# Shaping a Minibinder Interface, Edit by Edit

Our target was a pyridoxamine 5'-phosphate oxidase family protein from Thermomonosporaceae.

Target sequence: MHADADASSELEVLDEAVCRVLLRSVPIGRVVFTHQALPRIQPVPFALDGDDVVIRVPAGSTLAAAARDAIVAFEVDDYDAVRRTGWSVVVVGRAHRVTSPEKIAELRDLGLRTWTPGPGPGEGYIRIVPEILSGRRIRGRDLRP

Starting binder: SEEEEEEELEELEEMFKELFEEVLEKMAATHSPEERRQLRAELSALADTYMEEKRAIRAARRQ

A model of the two together, with the target as the first chain:
């Protein structure tokens, strides 16, 4: 019997309020989506519009094509490899293209352009509406007694 | 009672909301990667304290 099975690293489940705060604390996340029945992962700069994740994408990209009411995941994290501690937050929800000209103008003014030099012609925005928000904190195993 | 527990949790959430906002505002204002890294650590420590205080409130009401 391996009675010491809990000697591994501690994972703490984060509540939703903490997840929302942490999501606001980093500028880059990863969109996980399906293309041709295969998973794709794309690092992107993002902004928050209320609780929604907003990402600027080129028209015609595989991500833009996938954002037709499809379920995607969006992940952010921050780890300190030296201290072996960190956290991750995952948003799972439906992705939609933003079509309102007024909302597009609003998103442009809010600052997504500061993370992407010079907007290209034919770019648009994708909104991910959170349906599931979860997070975990990782503590390293080399903690002092 | 459940109503008293819920009120205490709401007050805790409101207090920590202000503390979280203060750190997030400092993070938005800084241009130093080192300072931003320190502020993220402070935010994480605040989050740990918040969750610990919530657990304490819930444990006290189970008696």
């Amino acid at each position: 019997m391996h009675a010491d099975a809990d000697a591994s690293s501690e994972l703490e489940v984060l509540d939703e309020a903490v997840c929302r705060v942490l999501l606001r604390s980093v500028p880059i996340g990863r969109v996980v989506f399906t293309h041709q029945a295969l998973p794709r992962i794309q690092p992107v700069p993002f902004a928050l519009d209320g609780d929604d994740v907003v990402i600027r994408v080129p028209a015609g990209s595989t991500l833009a094509a996938a954002a037709r009411d499809a379920i995607v995941a969006f992940e952010v994290d921050d780890y300190d490899a030296v201290r072996r501690t960190g956290w991750s937050v995952v948003v799972v929800g439906r992705a939609h293209r933003v079509t309102s000209p007024e909302k597009i103008a609003e998103l442009r003014d809010l600052g997504l352009r500061t993370w992407t030099p010079g907007p290209g012609p034919g770019e648009g925005y994708i909104r991910i509406v959170p349906e599931i928000l979860s997070g975990r904190r990782i503590r390293g195993r080399d903690l002092r007694p | 009672s459940e109503e008293e527990e819920e009120e205490e949790l709401e007050e805790l959430e409101e207090m920590f909301k202000e503390l979280f906002e203060e750190v997030l505002e400092k993070m938005a204002a800084t241009h130093s990667p080192e300072e931003r890294r320190q502020l993220r650590a402070e935010l994480s420590a605040l989050a740990d304290t918040y969750m610990e205080e919530k657990r304490a409130i819930r444990a006290a009401r189970r008696q």

Every structure and every verdict on binding was predicted from a modelled interface; nothing was measured.

## The flanks of the binder's helices

The first variant carried two edits, F to Y at position 20 and S to Y at position 44. In the binder's first helix, F20 had rested on target V21; in the second, S44 had no steady partner. Introducing the tyrosines left predicted affinity about the same, so the starting design remained the incumbent, our best so far. Y20 kept the V21 contact, while Y44 lay against target L22 and W87 and hydrogen-bonded to D78 and W87. Perhaps the cost of burying polar groups offset those gains.

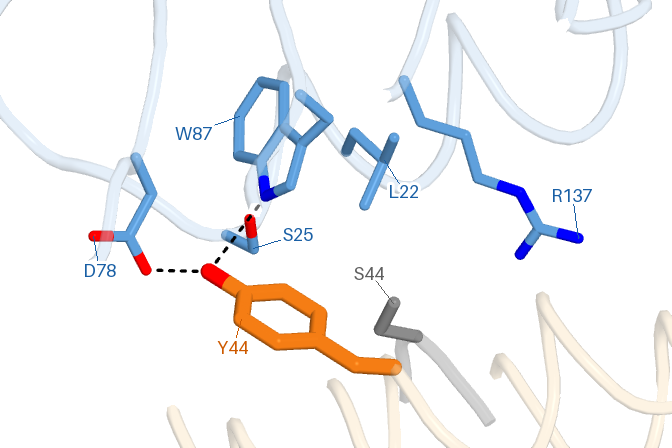
S to Y at position 44, with the old side chain gray, the new one orange, and target L22, S25, D78, W87 and R137 blue. Each close-up shows one of several predicted models, with close polar atoms joined by dashes; a bond that most other predictions lack is treated as absent in the text.

Next came A to R at position 28, where the first-helix alanine had made no lasting contact. Set against the incumbent, this variant was superior in predicted binding, and took its place. Curiously, R28 sat near target R24, one positive charge beside another, so the contacts did not explain the gain.

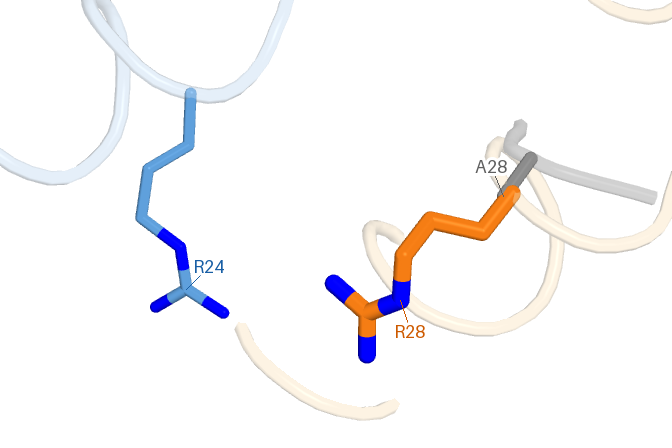
A to R at position 28, beside target R24.

Then E to Q at position 21 was paired with K to L at position 54. The old residues had formed salt bridges with target R24 and D15, respectively. This variant was expected to bind less avidly than the incumbent and was dropped. Q21 found no steady partner, while L54 and binder Y50 leaned on target D15. Packing against an aspartate was probably poor compensation for the lost charge pairs.

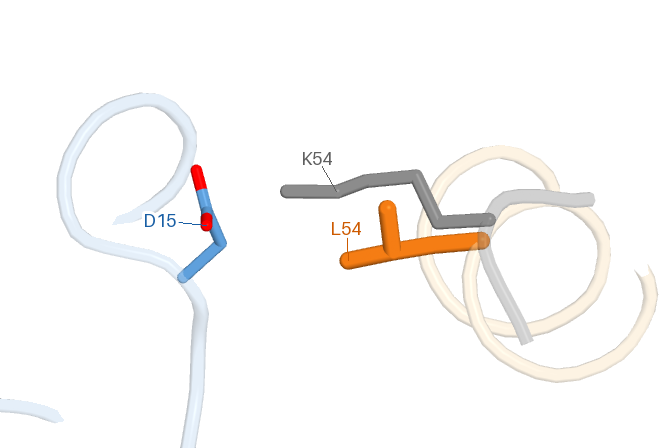
K to L at position 54, beside target D15.

## Along the target from E12 to V21

The edit M to H at position 51 replaced a second-helix methionine that had nestled against target L14 and V18. The binder's predicted hold became far weaker, and the edit was discarded. No reliable bound arrangement emerged. A rigid, polar ring was presumably a poor substitute for a flexible, greasy chain on that patch.

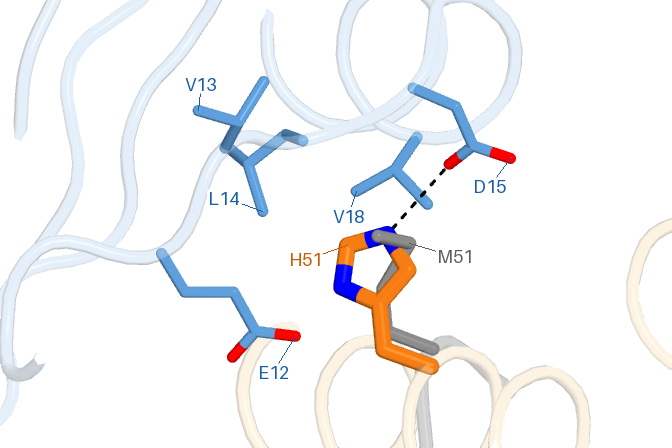
M to H at position 51, with target E12, V13, L14, D15 and V18.

One turn along came R to M at position 55, whose arginine had made a salt bridge with target E12. Predicted binding was diminished, and the arginine stayed. M55 had no consistent contact, suggesting that the charge pair had been useful in this design.

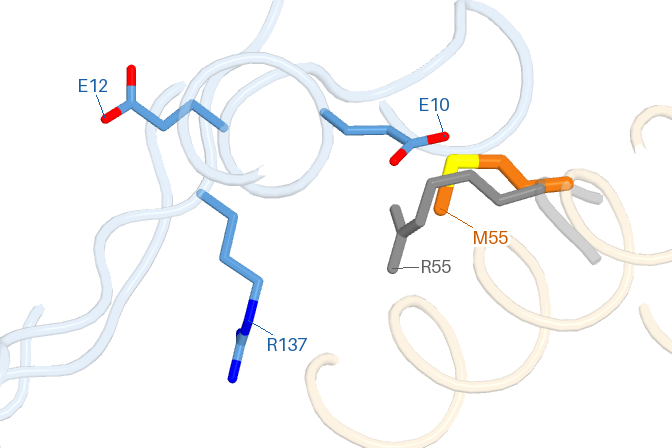
R to M at position 55, with target E10, E12 and R137.

Another variant combined F to D at position 20 with D to K at position 48. F20 had covered target V21, and D48 had formed salt bridges with target R137 and R139. The computed verdict against the incumbent was far worse, so neither edit was kept. D20 still met V21, but K48 had no stable partner, and the binder shifted, losing contacts with target R24 and S25. A charge against valine and a lysine facing arginines were both plausible culprits.

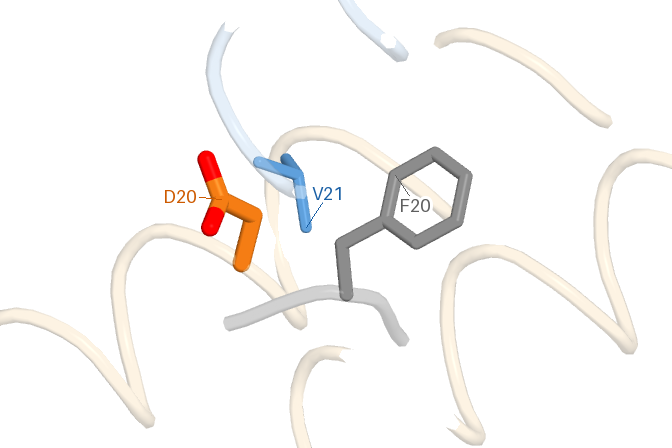
F to D at position 20, beside target V21.

## Target R24, S25 and the neighbouring strands

With R to I at position 28, we returned to the arginine near target R24. Introducing isoleucine sharply decreased predicted affinity, and R28 was retained. The binder could not be placed with confidence. Branched, nonpolar isoleucine may have suited this helical site less than alanine or arginine, but the contacts offered no explanation.

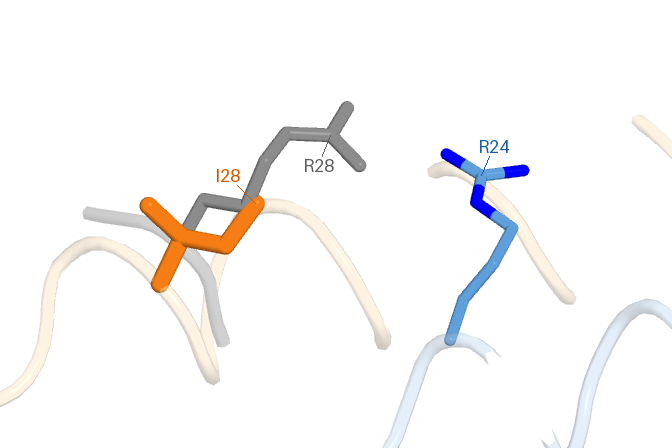
R to I at position 28, beside target R24.

Next was L to E at position 24, where the first-helix leucine had lain against target R24 and S25. Compared with the incumbent, the variant was far inferior in modelled binding and was set aside. It had no dependable bound structure. You might have expected glutamate to welcome a nearby arginine, but the site seemed to need nonpolar packing, perhaps along the arginine's hydrocarbon stem.

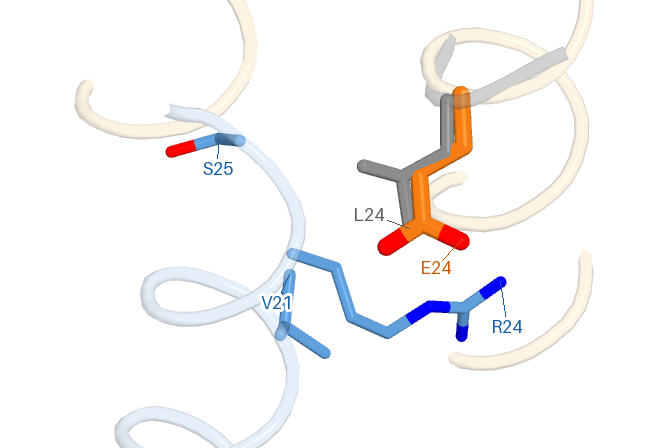
L to E at position 24, overlaid on the earlier design's pose, with target V21, R24 and S25.

On the second helix, A to Y at position 47 came with D to W at position 48. A47 had just grazed target V18, and D48 had paired with target R137 and R139. The variant was expected to bind far less avidly, and the incumbent stood. No convincing complex formed in the model; two adjacent large rings may have crowded the interface.

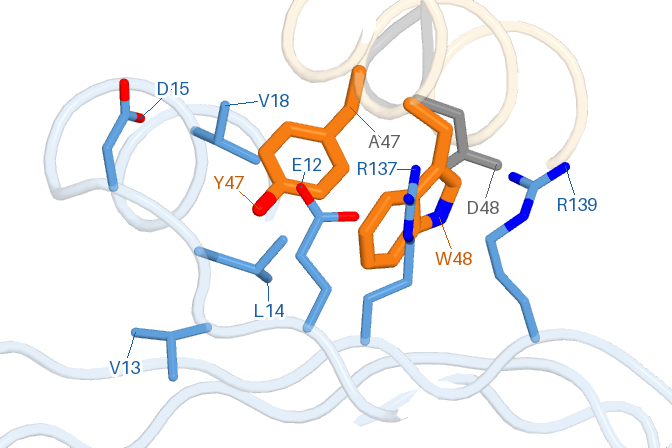
A to Y at position 47 and D to W at position 48, overlaid on the earlier design's pose, with target E12 to D15, V18, R137 and R139.

Then came L to D at position 24 and R to E at position 40. L24 had touched target R24 and S25, while R40 had bridged to target D78 and hydrogen-bonded to the S25 backbone. The predicted hold was much weaker, and both edits were dropped. The binder's placement was uncertain. Lost leucine packing, repulsion between E40 and target D78, or both could have been responsible.

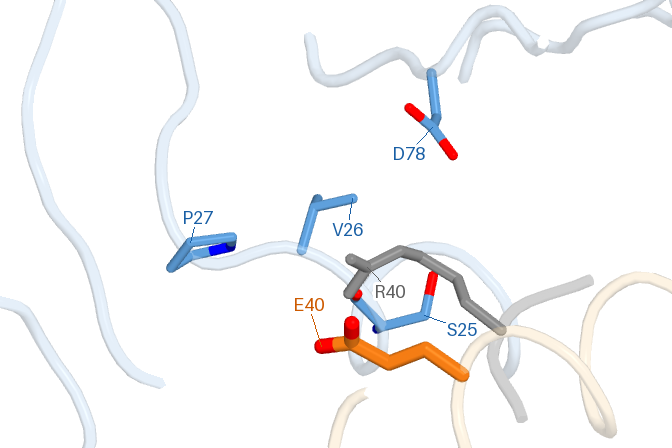
R to E at position 40, with target S25, V26, P27 and D78.

The following variant joined R to E at position 28 with M to R at position 51, replacing the neighbour of target R24 and the methionine on target L14 and V18. Modelled binding was greatly diminished, leaving the incumbent in place. No trustworthy pose was found. Any attraction between E28 and target R24 was evidently insufficient, and a charge on the nonpolar patch probably hurt, though the effects could not be separated.

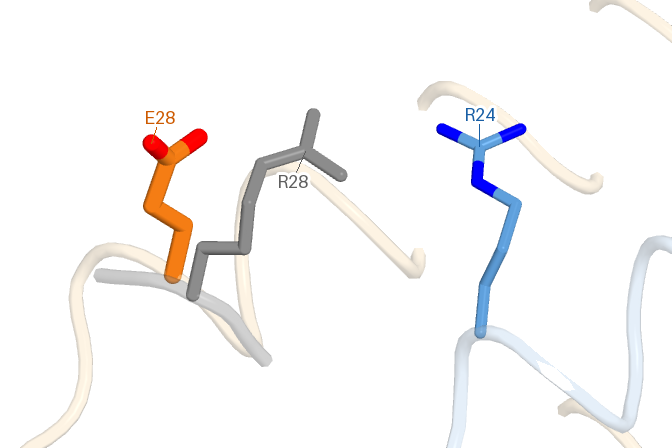
R to E at position 28, overlaid on the earlier design's pose, beside target R24.

After that, L to V at position 24 accompanied L to E at position 43. The first leucine had contacted target R24 and S25, the second target V21. Against the incumbent, the prediction read worse, and the variant was passed over. The binder shifted, with V24 reaching only S25. E43 touched target L22 and hydrogen-bonded to S25 and W87, but lay near the acidic D78. Repulsion and reduced packing at position 24 may have outweighed the new bonds.

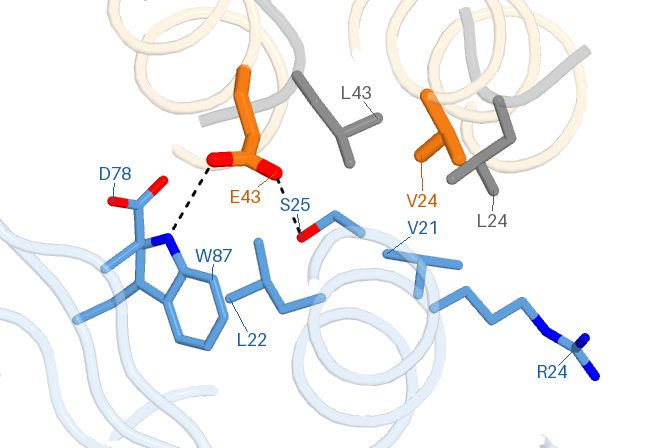
L to V at position 24 and L to E at position 43, with target V21, L22, R24, S25, D78 and W87.

E to Q at position 21 then reappeared, with L to W at position 24. E21 had paired with target R24, and L24 had rested on R24 and S25. Introducing these edits greatly decreased predicted affinity, and neither was adopted. The model gave no clear binding arrangement. Tryptophan's bulk was a reasonable suspect, although it was never tested alone.

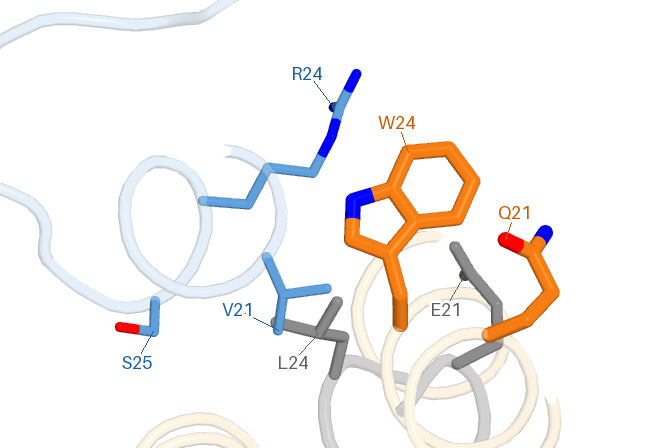
E to Q at position 21 and L to W at position 24, with target V21, R24 and S25.

## Target R137 and the interface rim

Now consider A to I at position 47 with D to S at position 48. The alanine had only brushed target V18; the aspartate had bridged to target R137 and R139. Set against the incumbent, this variant had superior predicted binding and replaced it. I47 packed against target V18, L22 and R137, and S48 hydrogen-bonded to R137, although binder L43 left target V21. Fuller nonpolar packing beside a small polar partner apparently more than repaid the lost salt bridges.

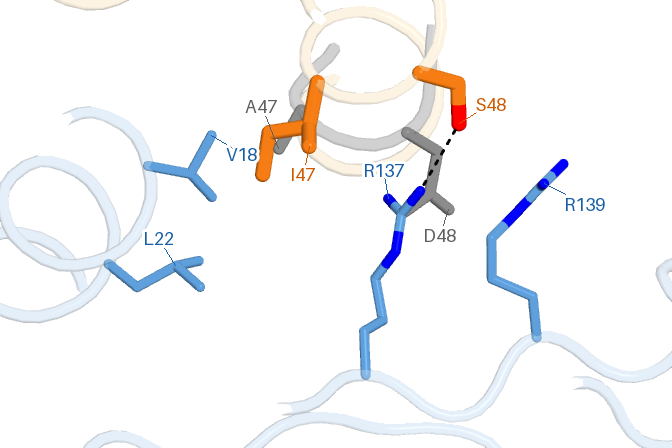
A to I at position 47 and D to S at position 48, with target V18, L22, R137 and R139.

On that background came M to I at position 27 and R to A at position 55. M27 had leaned on target S25, and R55 had paired with target E12. The variant was expected to bind much like the incumbent, which stayed. I27 scarcely reached S25, A55 had no regular partner, and I47 lost target R137. However, binder R40 and L43 regained the target's S25 backbone and V21, respectively, possibly compensating this time for the missing bridge.

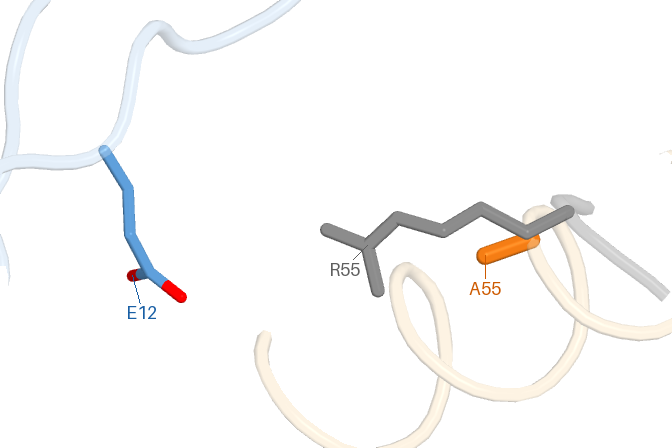
R to A at position 55, beside target E12.

Then E to Q at position 21 was combined with S to Q at position 44. E21 had bridged to target R24, and S44 had by now formed hydrogen bonds with target R137, including through backbone. The predicted hold was stronger, and this variant became the incumbent. Q44 kept that bonding, Q21 had no steady contact, and I47 lost target R137. Binder R28 no longer sat near target R24, which may have eased repulsion, but the contacts did not clearly explain the gain.

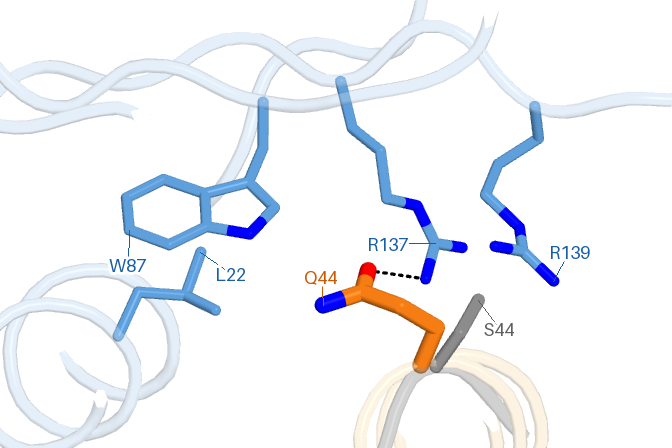
S to Q at position 44, with target L22, W87, R137 and R139.

## The whole interface

That last variant was the best overall, predicted to bind far better than the start, with a confidently modelled interface. It carried Q21, R28, Q44, I47 and S48.

Final binder: SEEEEEEELEELEEMFKELFQEVLEKMRATHSPEERRQLRAELQALISTYMEEKRAIRAARRQ

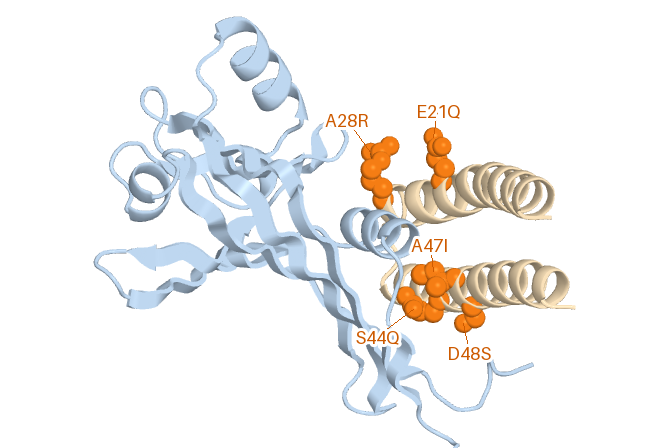
The final complex, with the target pale blue, the binder pale orange, and side chains that differ from the start as orange spheres.

So what did this target want? The predictions favored nonpolar side chains along its helix and the adjoining stretch: binder F20 on target V21, L24 on R24 and S25, M27 on S25, I47 on V18 and L22, Y50 on V18, and M51 on E12 and L14.

Around that core, they favored positive binder residues, R40 and K54, opposite target D78 and D15, and neutral hydrogen-bonding residues, Q44 and S48, opposite target R137. Arginine was preferred at binder position 28, for unclear reasons, while the salt bridge from position 21 proved dispensable.

They disfavored glutamate at binder position 24, isoleucine at 28 and histidine at 51. Paired edits also cautioned, less directly, against acids at 20, 40 and 43, positive charges at 48 and 51, and large rings at 24, 47 and 48. Every variant that gave up L24 or M51 was predicted to bind less well.